# A minibinder against a C4-type zinc ribbon protein

The target is a C4-type zinc ribbon domain-containing protein from Gemmatimonadetes, possibly represented here by a single domain. Its site combines a helical surface with neighboring strands and loops, and the binder is a helical protein of 94 residues.

Target: MDQQLELLLEIQDLRMQRRGLTDGTLTDLEAEVFDIKIEDAIRSLDEKVEQLAQKLTRGIRERYRRIADKAPRVVAPVINGICYGCFVAVSTARASEADRNLRVESCEYCGCFLYHVG

Starting binder: MRLIDRVERFRAALRADMDEMTARVARMLIWDYLGRIGAAIREALSESGGELSPEDRDILREALAVVIELHDRYGIDDPQLRRKMAALERRLSQ

Predicted structure:
Amino acid sequence: MDQQLELLLEIQDLRMQRRGLTDGTLTDLEAEVFDIKIEDAIRSLDEKVEQLAQKLTRGIRERYRRIADKAPRVVAPVINGICYGCFVAVSTARASEADRNLRVESCEYCGCFLYHVG
Amino acid sequence: MRLIDRVERFRAALRADMDEMTARVARMLIWDYLGRIGAAIREALSESGGELSPEDRDILREALAVVIELHDRYGIDDPQLRRKMAALERRLSQ
């Protein structure tokens, strides 16, 4: 797997953990008990995301920041030829090539970086 | 398009491809889809003045059930995800 794609997957995981801490619907039940620890956890996640983002090449980092500014998901898995970011099919030729994840590729419809499964 | 309509797209796709994933992919999708279910609940409550219609409630419960199935299928052991799923279940049972 391409090293830039591995960085993007790691960033995506940290961003989803961060979202879990900030989703008001689910944290309201326990927010007061963990308030200080939640703030520290968010800060730590944000620092780790920034460290990983600095390891991206400039072109990929610029694309990442544009997507990340607008949506919580920046990497979408492709399963059975379907992008799980937008549920539009990827081309058959690209699906076959990209199954190896040997280069960074983006969805033509939603812009997410693609991670091919299987 | 309402957010709940997008939740139905996720539910259908997850049902179709349930066995075609890895634990890494399943974890990634569970985090995303729980967030989208939460957002759909907030939108529906805003539109209705504080109460989910029986139809919206059923759609959201079905979507949550598929996400829980995905979590269990791939043996994901994450206390934060379990708390989030339990909170949504309680919200949708009221």

All structures and affinity changes described here are computed, and no measurement confirms them.

At the outset, binder helix 1 lies against the target loop bearing Tyr84 and Phe87. Helix 2 crosses the target's strands and its helical face from Glu6 to Asp23, and helix 4 meets target Asp23 and Leu26. Each mutant is made from the baseline, the best design so far, and compared with it.

## Helices 2 and 4 across the site

L29A is expected to reduce affinity. Binder Leu29 rests on target Pro77 and Tyr84, while alanine makes no lasting contact. The methyl group is probably too short to cover these rings.

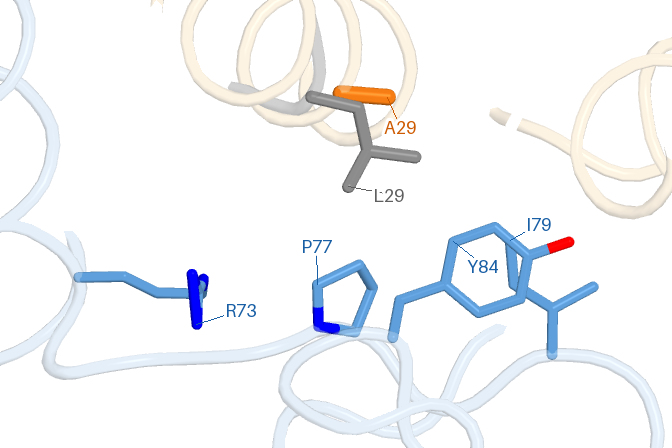
L29A beside target Pro77 and Tyr84, with the old side chain gray, the new one orange and target residues blue. The close-ups each come from a single predicted structure, whose polar contacts are dashed; only those that persist from model to model count as bonds in the text.

K84Y has a positive predicted effect. The binder's lysine lies against target Asp23 and Leu26 and forms a salt bridge with the aspartate. Tyrosine retains both neighbors, hydrogen-bonds to Asp23 and also covers target Gly20. A glycine leaves the helix surface open, which may suit a flat ring. K84Y joins the baseline.

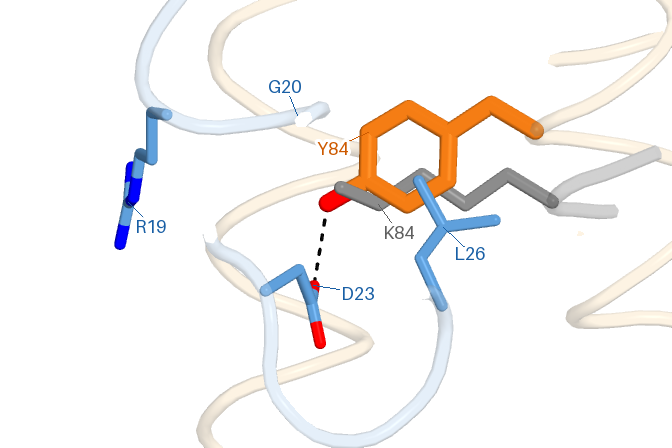
K84Y with target Gly20, Asp23 and Leu26.

With Q80M, predicted affinity is much lower. Binder Gln80 only grazes target Gln17, and methionine settles against target Leu21 instead. Binder Arg91 leaves target Thr25, but these modest changes do not explain so large a penalty.

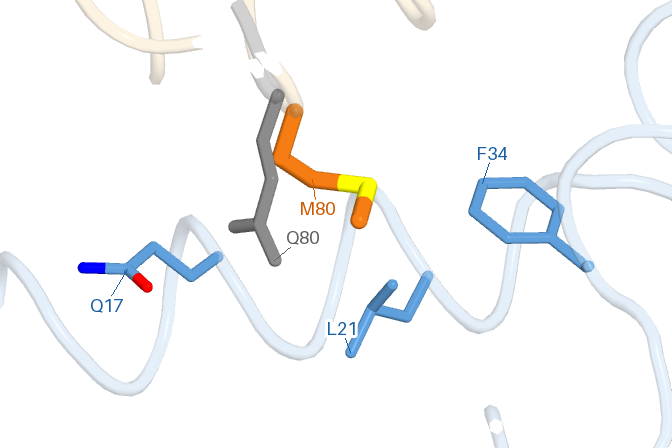
Q80M near target Gln17 and Leu21.

I41S ranks far lower. Neither side chain holds a contact with the target, yet the binder shifts, and its Phe10 and Ala13 lose their hold on target Phe87. Isoleucine may support the binder's own fold in a way that small, polar serine cannot.

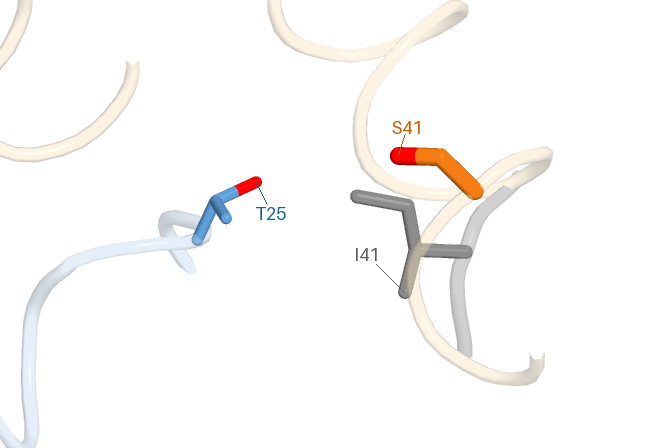
I41S with target Thr25 nearby.

R24K is expected to reduce affinity sharply. Binder Arg24 forms a salt bridge with target Glu6 and lies along target Leu9. Lysine does neither, and the binder moves on the site. Since the charge is conserved, arginine's reach and broad guanidinium group seem to be what matter.

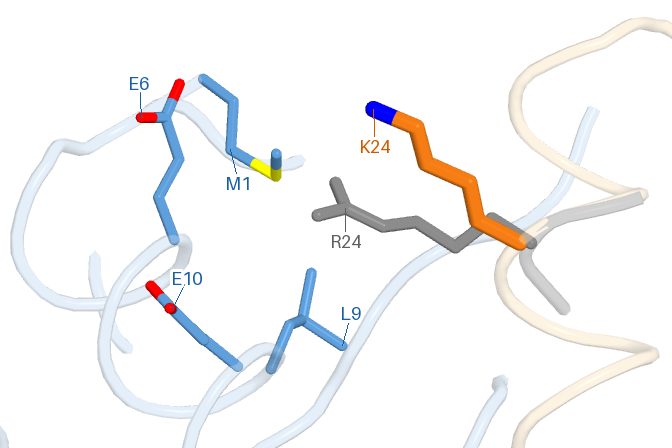
R24K among target Met1, Glu6, Leu9 and Glu10.

## The aromatic loop and the middle of the site

The predicted effect of R9Y/L14A is strongly negative. Binder Arg9 hydrogen-bonds to the backbone of target Phe87, whereas tyrosine spreads over target Ile82, Tyr84 and Phe87. Alanine gives up the contact of binder Leu14 with target Tyr84. The binder is displaced, and its Ala13 loses a backbone hydrogen bond to that tyrosine. Either replacement could be responsible.

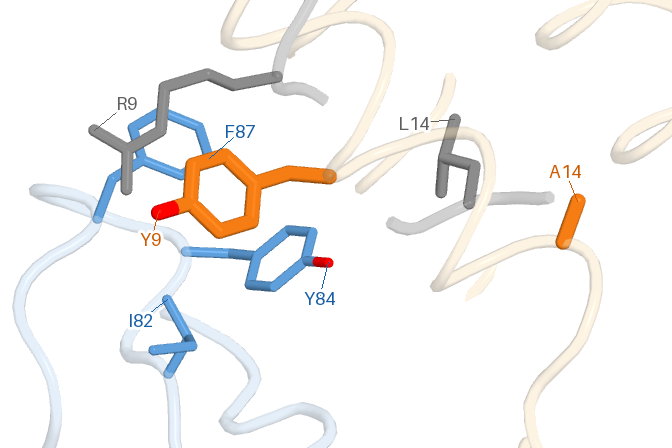
R9Y/L14A near target Ile82, Tyr84 and Phe87, with the old binder laid onto the new pose.

M21L/W31Y ranks higher. Leucine takes over methionine's contact with target Ile79, and tyrosine replaces tryptophan against target Met16 and Gln17. Elsewhere, binder Phe10 gains target Tyr84, and binder Gln80 hydrogen-bonds to the backbone of target Gln17. The new side chains may seat the helices more snugly, although their contributions cannot be separated. Both are carried forward.

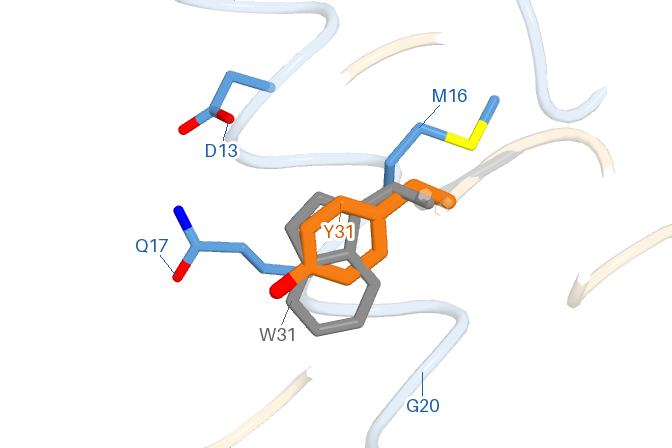
W31Y with target Asp13, Met16, Gln17 and Gly20.

M28L/Q80I leaves predicted affinity about the same. Binder residue 28 trades target Leu9 for Gln12 and Asp13. Isoleucine at 80 lacks glutamine's hydrogen bond but covers target Gln17, Gly20 and Leu21. Gains and losses may cancel, and the baseline stands.

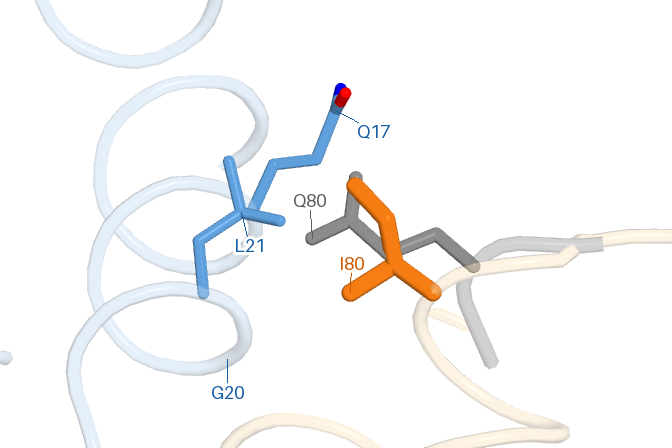
Q80I against target Gln17, Gly20 and Leu21.

## The rim and the binder's framework

R9G lowers predicted affinity. In this baseline, binder Arg9 leans on target Phe87, a contact glycine cannot supply. Glycine's flexibility may also loosen helix 1.

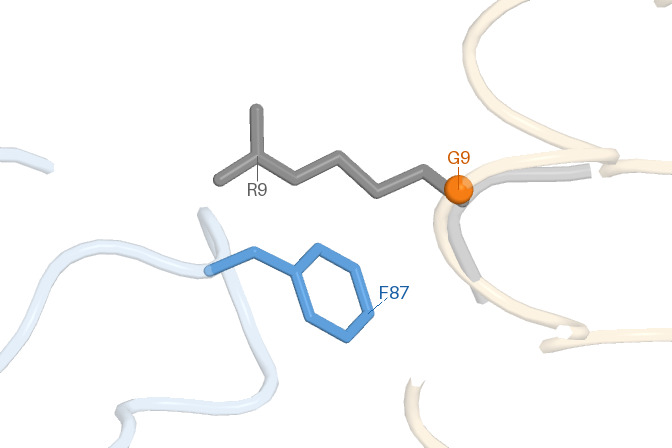
R9G beside target Phe87.

For L45R, the ranking is essentially unchanged, and the leucine stays. Neither residue has a stable partner on the target, so the added charge apparently finds little to act on.

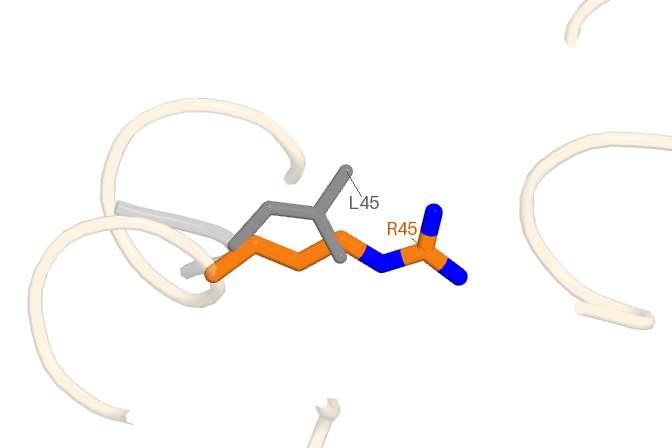
L45R, with no target residue close enough to draw.

R27Q/R91K has a large negative predicted effect. Glutamine abandons the salt bridge from binder Arg27 to target Asp13, and the one from binder Arg24 to target Glu6 also disappears. Lys91 pairs with target Asp28, where arginine had no steady partner. The new pairing seems a poor exchange, though neither replacement is tested alone.

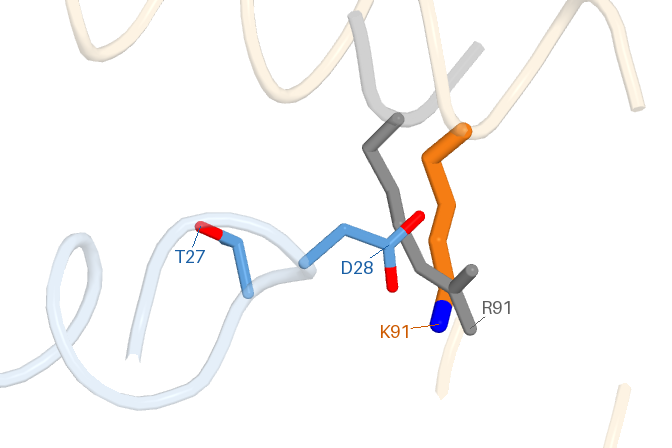
R91K near target Thr27 and Asp28.

M18A is predicted to be roughly neutral and is not retained. Neither methionine nor alanine engages the target, and the interface is undisturbed.

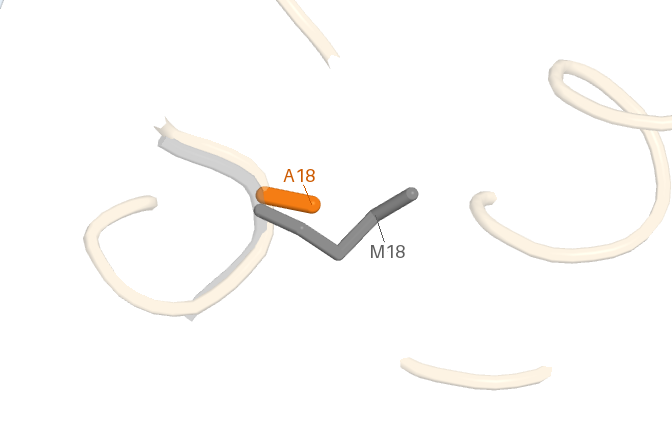
M18A, with no target residue within drawing distance.

A87Q is expected to reduce affinity. Binder Ala87 makes no regular contact, and glutamine merely brushes target Gly24. The contacts offer no clear reason for the loss.

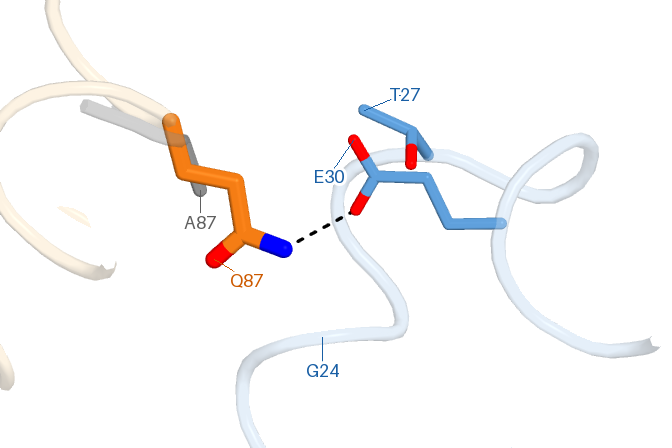
A87Q near target Gly24, Thr27 and Glu30.

## The acidic patch around target Glu6

Predicted affinity falls steeply with R24H. Histidine keeps neither arginine's salt bridge to target Glu6 nor its contact with target Leu9, and binder Met28 also leaves Leu9. Shorter and mostly uncharged, histidine supports the inference from lysine that this position needs arginine's length and shape.

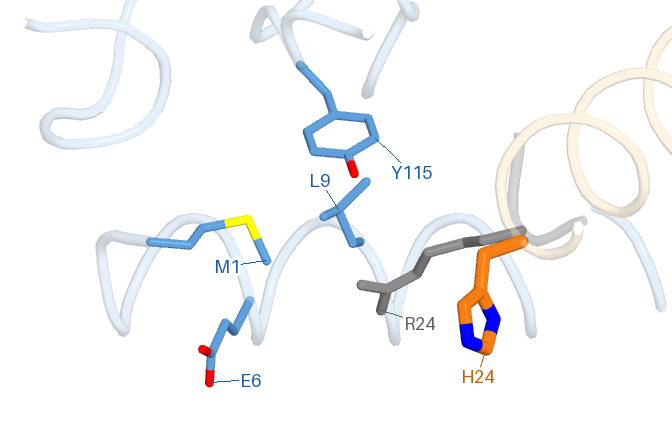
R24H among target Met1, Glu6, Leu9 and Tyr115.

## Helix 1 against target Tyr84 and Phe87

L14K ranks much lower. Binder Leu14 now touches target Tyr84 only lightly, and lysine holds no target contact. That loss seems too small to account for the result. Leucine may also pack within the binder, where a charge would be costly.

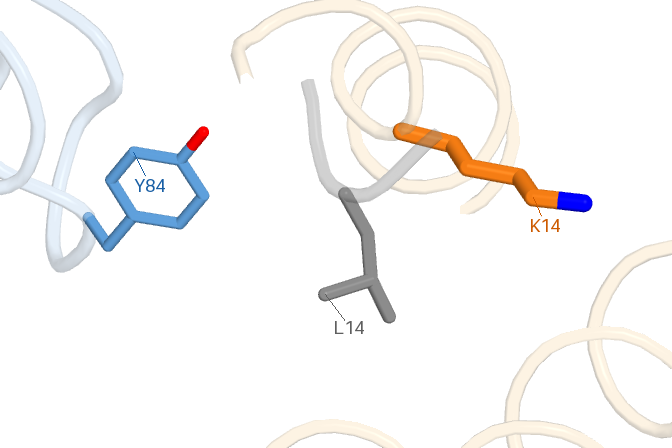
L14K near target Tyr84.

For A13F, the predicted effect is strongly negative. Like alanine, phenylalanine touches target Tyr84 and Phe87 and keeps the backbone hydrogen bond to Tyr84. However, binder Arg24, Asp32 and Arg36 lose contacts with target Leu9, Arg73 and Gly85, respectively. A bulky ring at this close approach may pry other parts of the interface apart.

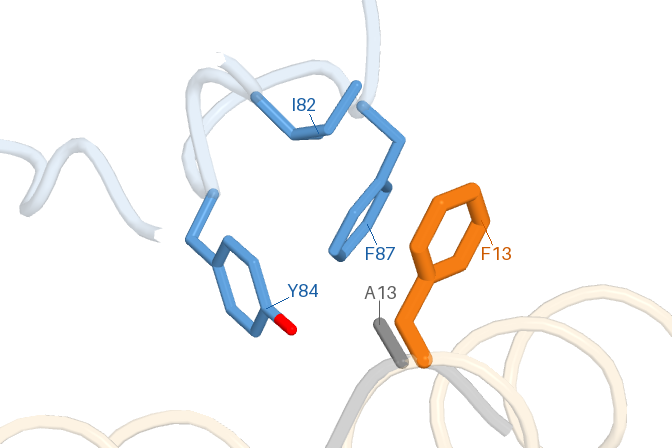
A13F with target Ile82, Tyr84 and Phe87.

R9V makes no appreciable difference to predicted affinity, so arginine remains. Valine touches target Phe87 as arginine does. Taken with the glycine mutant, this suggests that nonpolar contact matters more here than positive charge.

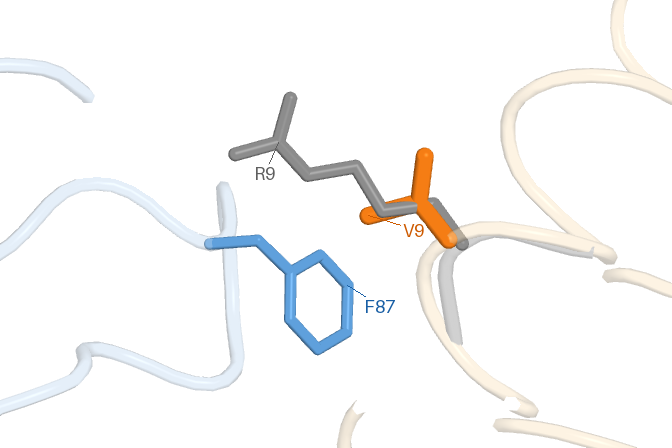
R9V against target Phe87.

R9E/L14V is expected to reduce affinity greatly. Glutamate loses contact with target Phe87, valine falls short of target Tyr84, and binder Phe10 also lets go of that tyrosine. The blame cannot be divided, but every mutant that replaces binder Leu14 ranks far lower.

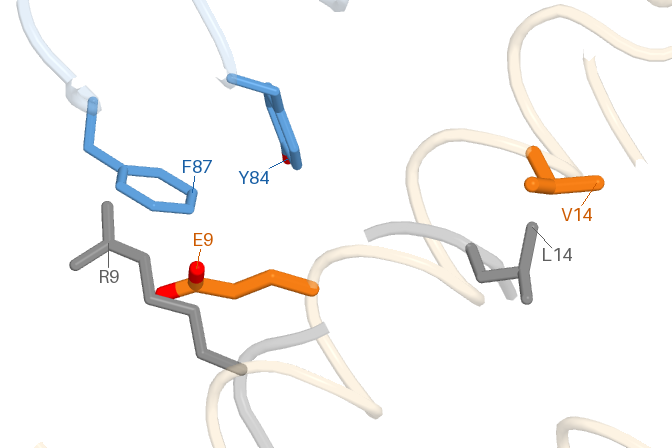
R9E/L14V near target Tyr84 and Phe87, with the old binder overlaid on the new pose.

F10I ranks about level with the baseline and is not adopted. Binder Phe10 touches target Tyr84 and Phe87, while isoleucine keeps only Phe87. Binder Leu14 closes on target Tyr84, and binder Arg6 bonds to the backbone of target Cys86, perhaps making up the difference.

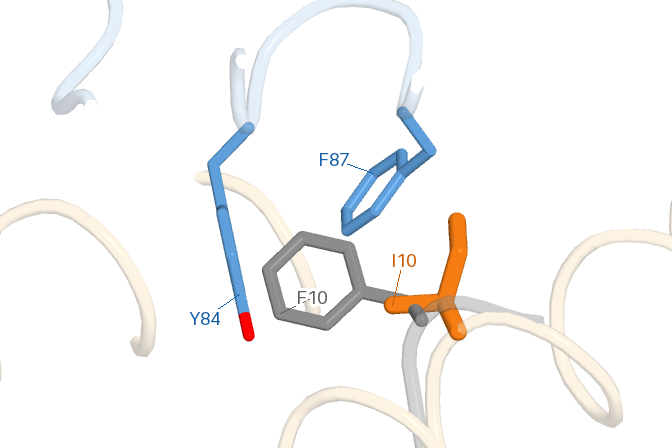
F10I beside target Tyr84 and Phe87.

## The assembled interface

The best design is M21L/W31Y/K84Y. It ranks far above the starting binder, and its interface is predicted with confidence.

Final binder: MRLIDRVERFRAALRADMDELTARVARMLIYDYLGRIGAAIREALSESGGELSPEDRDILREALAVVIELHDRYGIDDPQLRRYMAALERRLSQ

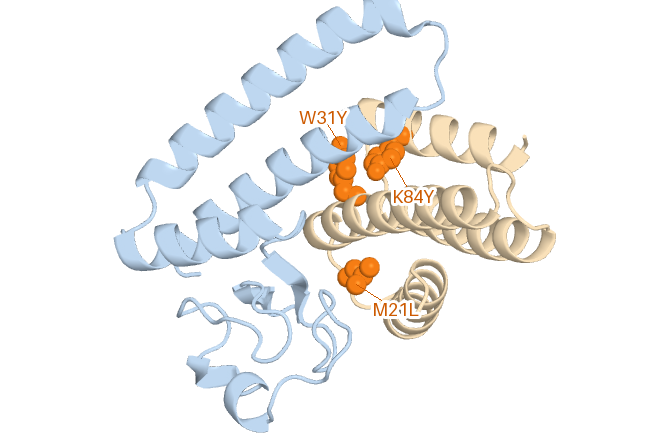
The final complex, with the target pale blue, the binder pale orange and side chains that differ from the start as orange spheres.

## What the target asks of a binder

Along the target's helix, the predictions favor arginine at binder position 24 for target Glu6 and Leu9 and, less certainly, at 27 for target Asp13. They favor tyrosine at binder position 84, covering target Gly20 and bonding to Asp23. Binder Leu21 and Tyr31 are favored as a pair, facing target Ile79 and Met16, respectively.

Around target Pro77, Tyr84 and Phe87, the models prefer close nonpolar packing: leucine at binder position 29, a small alanine at 13, phenylalanine or isoleucine at 10, and arginine or valine at 9. Binder Asp17 and Asp32 add polar links to target Asn80 and Arg73, although neither is varied.

The predictions argue against lysine or histidine at binder position 24, bulk at 13, glycine at 9, methionine at 80 and glutamine at 87. They also favor keeping binder Leu14 and Ile41, which hardly touch the target but may hold the contacting helices in place.